# Mutating an antibody Fv against a CopG family protein

The target is a ribbon-helix-helix protein of the CopG family from Gammaproteobacteria, possibly just one domain of it. The site is a helical stretch that ends in a cluster of lysines and runs into a loop.

Target sequence: MNRMSVSLSPEMEKLIEETSKRDGITKSEVIRKAFALLQISETEKKKGRAIGIIHEDQHNHEMKVVGKIVGL

Starting Fv: VH: QVQLQQSGPEDVKPGASVKISCKASGYSSTFDFFDFNWVKQSPGKGLEWLAHIWVLGNPTYNPSLKSRATLTVDKSSSTVYLELRSLTSEDSSVYYCAREPTDTDELGMHYWGQGTTVTVSS VL: DIVMTQTPSSLPVSLGDQASISCRSSQSLLNSNGDSLLEWYLQKPGQSPKLLIYKASDRASGVPDRFSGSGSGTDFTLKISRVEAEDLGIYYCFQDYQEPATFGAGTKLELK

Numbering is sequential along each chain, not by an antibody scheme. The helical part includes target Arg32, Ala36, Gln39, Ile40, Thr43, Glu44 and Lys45 to Lys47, followed by Gly48 and Arg49 in the loop. The heavy chain lies along the helix, and both chains meet the lysines.

All structures here are computed, and every outcome is a prediction from the modelled interface, not a measurement. Each design is built on and compared with the template, meaning the best sequence so far.

## 1. Light Asn33

With light p.Asn33Gly in CDR-L1, predicted binding is weaker. The asparagine hydrogen-bonds to the backbone of target Lys45 and Lys46, while glycine makes no lasting contact. An amide suits the exposed backbone at a helix end, and losing it probably explains the drop. The template keeps Asn33.

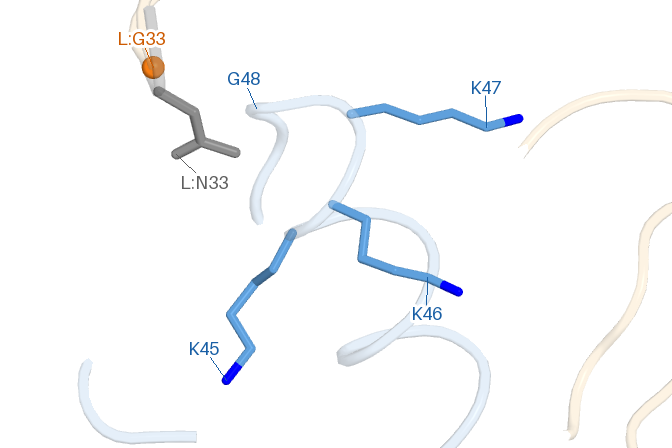
Light p.Asn33Gly beside target Lys45 to Gly48, with the old side chain gray, the new one orange and target residues blue. These views use one predicted model apiece and draw its polar contacts as dashes; only those that persist from model to model count as bonds in the text.

## 2. Heavy Gly57

Heavy p.Gly57Val in CDR-H2 is predicted to be beneficial. Glycine has no stable contact, whereas valine grazes target Ile40. Meanwhile, heavy Leu56 loosens its packing against target Lys33 and Ala36. Extra hydrophobic surface near an isoleucine plausibly helps, though so light a touch is only a partial explanation. Val57 joins the template.

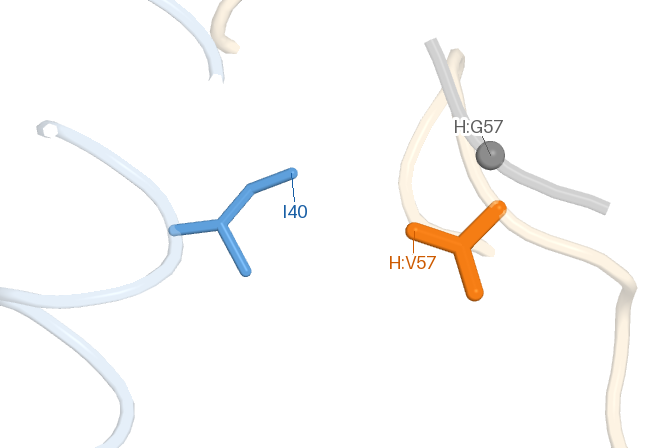
Heavy p.Gly57Val with target Ile40.

## 3. Heavy Phe33

The design carrying heavy p.Phe33Ala in CDR-H1 ranks higher. Phenylalanine rests against target Phe35, Ala36 and Gln39, and alanine retains the Ala36 and Gln39 contacts. Heavy Asp32 gains a salt bridge to target Lys33, although heavy framework Lys75 also approaches that positive charge, and heavy Asp105 loses its bridge to target Lys46.

My inference is that the smaller side chain lets the loop settle better against the helix. Ala33 is carried forward.

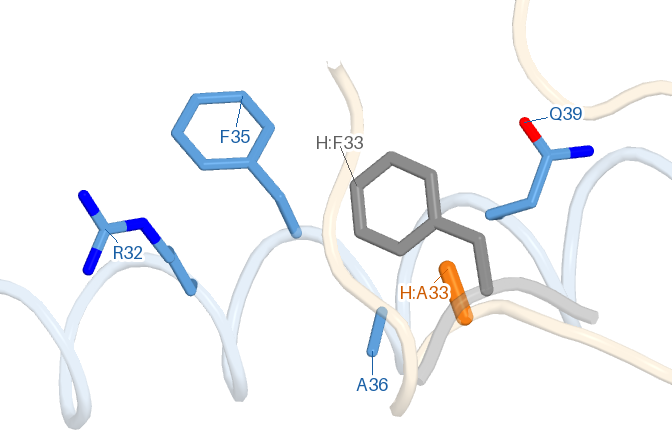
Heavy p.Phe33Ala with target Arg32, Phe35, Ala36 and Gln39.

## 4. Heavy Leu56, heavy Leu107 and light Leu37

Combining heavy p.Leu56Val, heavy p.Leu107Pro and light p.Leu37Ile makes predicted affinity much lower. In CDR-H3, Leu107 lies against target Lys46 and Lys47, and proline gives up that packing. Val56 brushes only target Ile40, where leucine also reached Lys33 and Ala36. Light Ile37 still packs against target Lys47. Elsewhere, heavy Thr30 shifts from target Arg32 to Ala36, and light Asp96 gains a backbone hydrogen bond to target Arg49.

Lysine has a long hydrocarbon stem that leucine covers well, so position 107 is a reasonable suspect, but these mutations are not tested separately. None is kept.

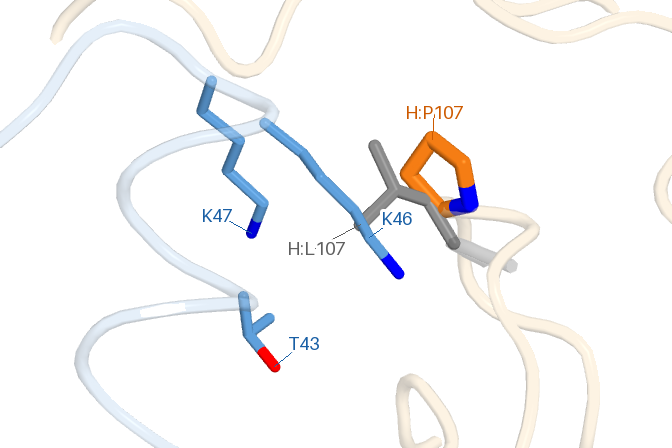
Heavy p.Leu107Pro with target Thr43, Lys46 and Lys47.

## 5. Heavy Thr30

Predicted binding is stronger with heavy p.Thr30Asn in CDR-H1. Threonine only packs against target Arg32. Asparagine does that too and adds a hydrogen bond to the arginine's backbone, probably because its polar group reaches farther. The salt bridge from heavy Asp105 to target Lys46 also returns and may share the credit. The template takes on Asn30.

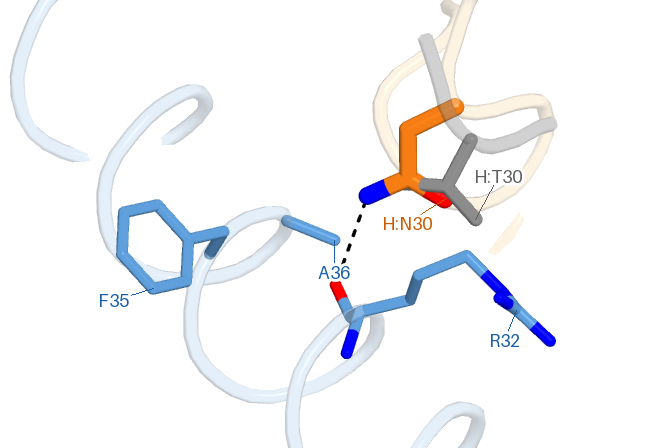
Heavy p.Thr30Asn with target Arg32, Phe35 and Ala36.

## 6. Heavy Asp105

Heavy p.Asp105Trp in CDR-H3 is predicted to be deleterious. Aspartate engages target Lys46 through a salt bridge and a backbone hydrogen bond, and tryptophan replaces these with packing alone. A large neutral ring appears to be a poor trade for a carboxylate beside these lysines. Asp105 stays.

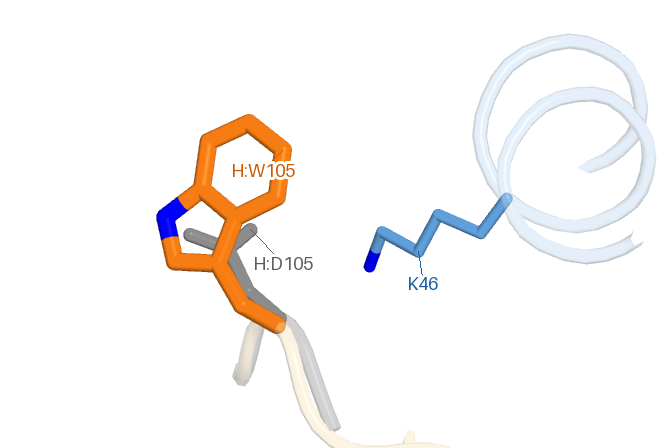
Heavy p.Asp105Trp with target Lys46.

## 7. Heavy Thr104, light Leu30 and light Ala101

Together, heavy p.Thr104Lys, light p.Leu30Val and light p.Ala101Leu give higher predicted affinity. Thr104 in CDR-H3 skims target Lys46, but its replacement has no persistent contact. Neither light position, in CDR-L1 and CDR-L3 respectively, holds a contact before or after. Light Asp96 does gain packing against target Lys47.

The effect may be indirect: the contacts explain little, and no single mutation can be credited. All three enter the template.

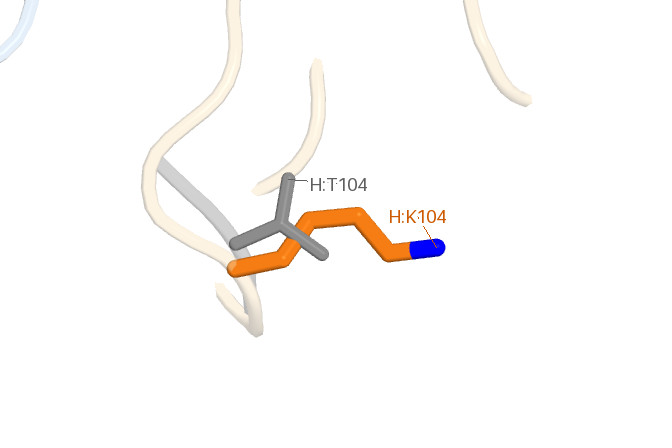
Heavy p.Thr104Lys, with no target residue close enough to draw.

## 8. Heavy Glu106

Introducing heavy p.Glu106Pro in CDR-H3 gives a design that ranks lower. Proline packs against target Lys46, which glutamate only brushes. However, that lysine loses its salt bridge with heavy Asp105 and its backbone hydrogen bond with light Asn33. Proline restricts the backbone and here removes a negative charge, and either change could unsettle the neighbors. The template retains Glu106.

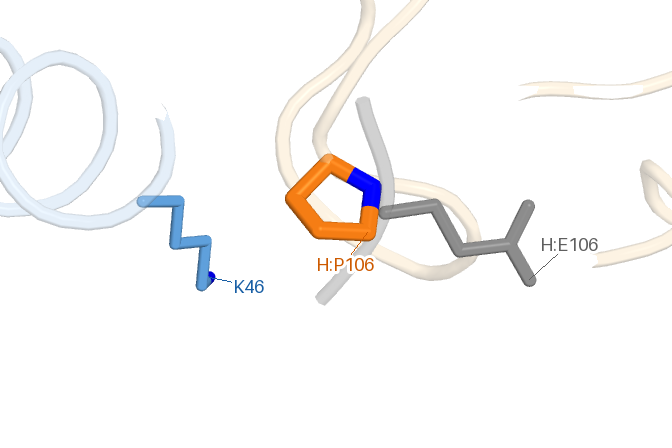
Heavy p.Glu106Pro with target Lys46.

## 9. Heavy Ser28

Heavy p.Ser28Pro in CDR-H1 is predicted to be neutral. Serine has a marginal contact with target Met1, and proline has no regular partner. This edge of the interface seems to contribute little, and the template is unchanged.

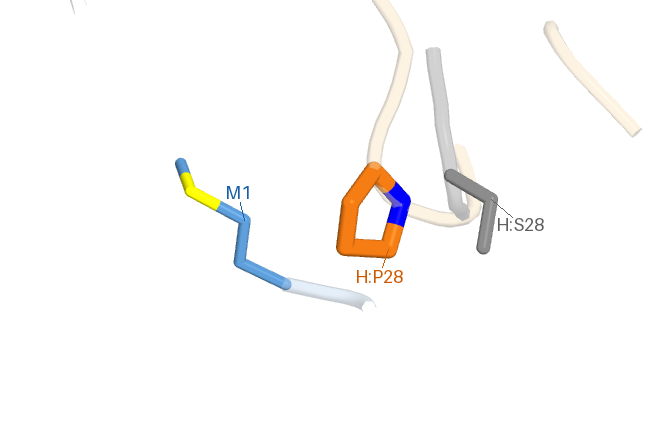
Heavy p.Ser28Pro with target Met1.

## 10. Heavy Asn30, Trp54 and Asp103

With heavy p.Asn30Thr, p.Trp54Phe and p.Asp103Glu, predicted binding is far weaker. Thr30 rests on target Ala36, giving up asparagine's packing and hydrogen bond at Arg32. In CDR-H2, Phe54 preserves tryptophan's packing against target Ile40, Thr43 and Glu44, but has no ring NH to hydrogen-bond with Glu44. Neither acid at CDR-H3 position 103 holds a contact. Light Asn31 also loses its bond to the target Lys46 backbone.

Design 5 suggests that reverting Asn30 costs something, but the share due to each mutation is unresolved. All are discarded.

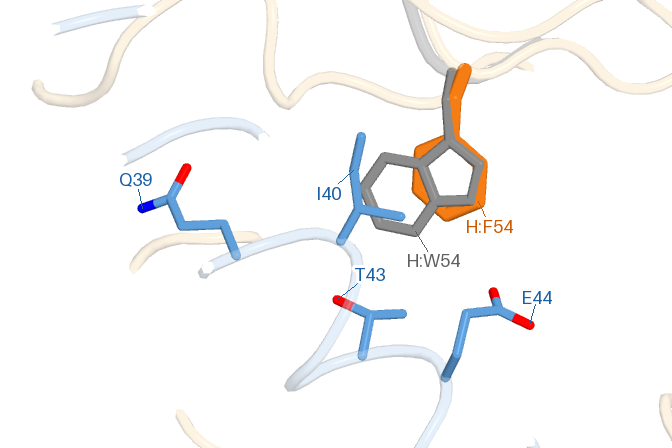
Heavy p.Trp54Phe with target Gln39, Ile40, Thr43 and Glu44.

## 11. Heavy Pro101

Predicted affinity is about the same after heavy p.Pro101Arg in CDR-H3. Proline just reaches target Gln39, and arginine finds no stable partner. There seems to be little contact to lose here, and the added charge goes unused. Pro101 remains.

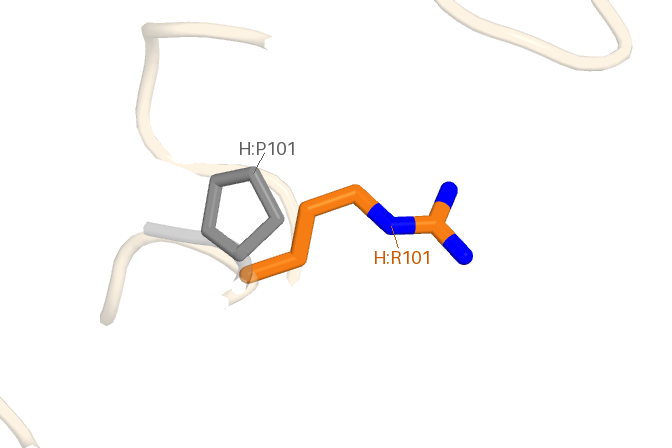
Heavy p.Pro101Arg, with no target residue near enough to show.

## 12. Heavy Trp54

On its own, heavy p.Trp54Ser is predicted to be strongly deleterious. Serine loses the packing against target Ile40, Thr43 and Glu44, along with the Glu44 hydrogen bond. Heavy Leu56 now packs against target Ala36 and Ile40, which evidently fails to compensate, and light Asn33 loses its bond to the target Lys46 backbone.

Tryptophan likely suits this spot because it spans neighboring helical turns while offering a hydrogen-bond donor. It stays in the template.

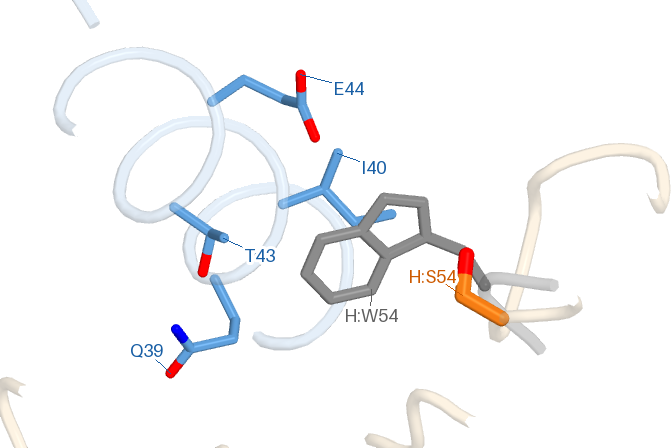
Heavy p.Trp54Ser with target Gln39, Ile40, Thr43 and Glu44.

## 13. Light Asn31

The design with light p.Asn31Asp in CDR-L1 ranks about level with the template. Both residues pack against target Lys47 and Gly48. Asparagine's hydrogen bonds to the target Lys46 and Lys47 backbone give way to one with the Gly48 backbone, and light Asn33 loses its Lys46 bond. The new negative charge forms no salt bridge despite the nearby lysines. Asn31 is retained.

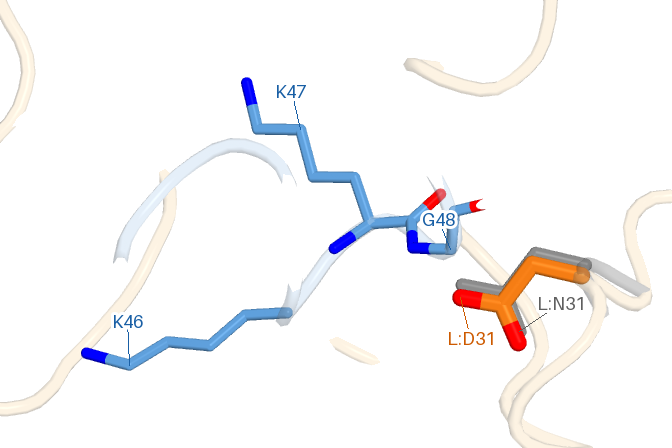
Light p.Asn31Asp with target Lys46, Lys47 and Gly48.

## 14. Light Asn31 again

Light p.Asn31Thr leaves predicted binding essentially unchanged. Threonine keeps only the packing against target Lys47, and light Ser32 loses its hydrogen bond to the target Gly48 backbone. Contacts alone would suggest a penalty. Since aspartate and threonine both keep the Lys47 packing, that may matter more than the particular hydrogen bonds. The template stands.

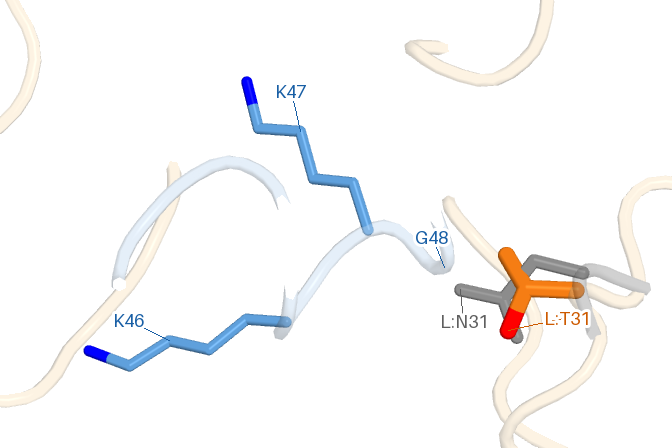
Light p.Asn31Thr with target Lys46, Lys47 and Gly48.

## 15. Light Ser32

For light p.Ser32Ile in CDR-L1, the predicted effect is neutral. Serine's hydrogen bond to the target Gly48 backbone becomes a packing contact with the same residue, and light Asn33 loses its bond to target Lys46. The exchange appears roughly even, so Ser32 stays.

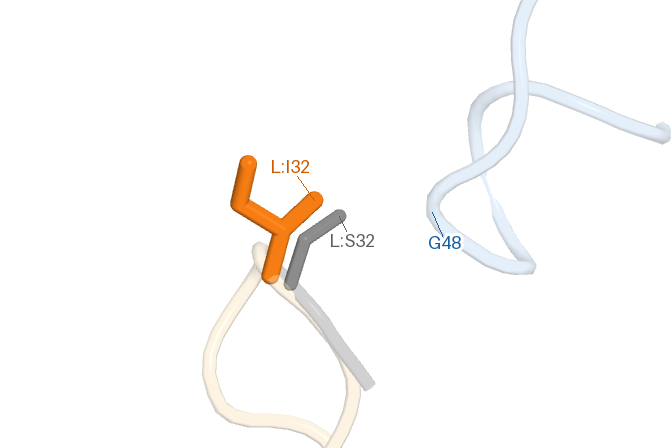
Light p.Ser32Ile with target Gly48.

## 16. Heavy Ala33

Heavy p.Ala33Val in CDR-H1 makes predicted affinity much lower. Valine meets target Ala36 and Gln39 just as alanine does, so the contacts do not explain the drop. Alanine also outranks phenylalanine in design 3, which suggests that space is tight. Valine's branch next to the backbone may be especially awkward. Ala33 is kept.

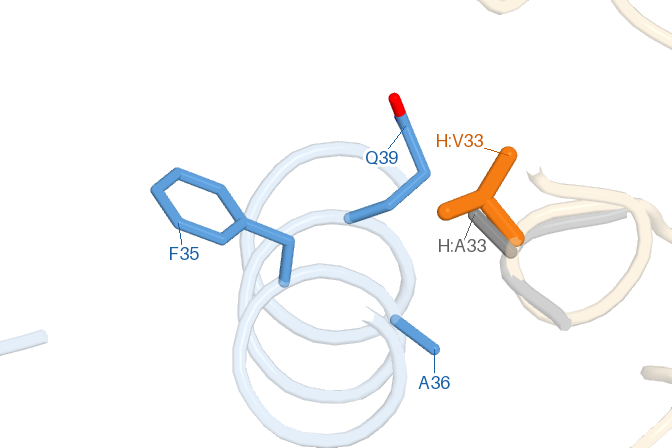
Heavy p.Ala33Val with target Phe35, Ala36 and Gln39.

## The resulting Fv

The best overall is design 7, which ranks far higher than the start and has a confidently predicted interface. It carries heavy p.Thr30Asn, p.Phe33Ala, p.Gly57Val and p.Thr104Lys, plus light p.Leu30Val and p.Ala101Leu.

Final Fv: VH: QVQLQQSGPEDVKPGASVKISCKASGYSSNFDAFDFNWVKQSPGKGLEWLAHIWVLVNPTYNPSLKSRATLTVDKSSSTVYLELRSLTSEDSSVYYCAREPTDKDELGMHYWGQGTTVTVSS VL: DIVMTQTPSSLPVSLGDQASISCRSSQSLVNSNGDSLLEWYLQKPGQSPKLLIYKASDRASGVPDRFSGSGSGTDFTLKISRVEAEDLGIYYCFQDYQEPLTFGAGTKLELK

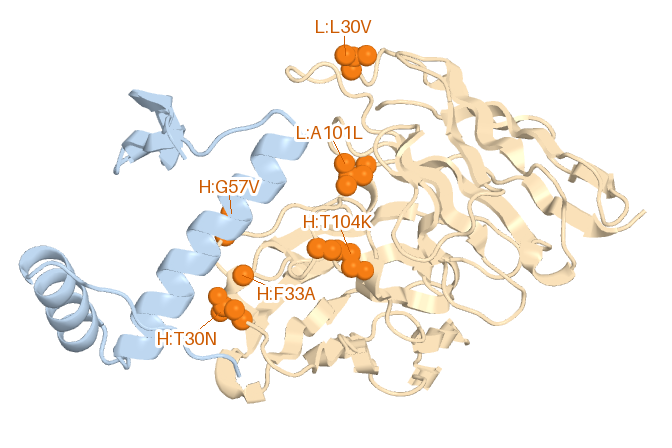
The whole final complex, with the target pale blue, the binder pale orange and side chains that differ from the start as orange spheres.

## What this target wants from a binder

Along the helix, the predictions favor tryptophan at heavy 54 over target Ile40, Thr43 and Glu44, with valine nearby at heavy 57. They also favor a small alanine at heavy 33 against target Ala36 and Gln39, and an amide at heavy 30 for the target Arg32 backbone.

At the lysines, they favor aspartate at heavy 105 for target Lys46 and asparagine at light 33 for the exposed backbone. Heavy Glu100 and light Asp96 pair with target Lys47, while heavy Leu107 and light Leu37 pack against it, though none of these is tested alone. Heavy 28 and 101 and light 31 and 32 tolerate the substitutions tried.

The predictions argue against shrinking heavy Trp54 to serine, enlarging heavy Ala33, stripping the side chain from light Asn33, or trading the acids at heavy 105 and 106 for tryptophan and proline, respectively.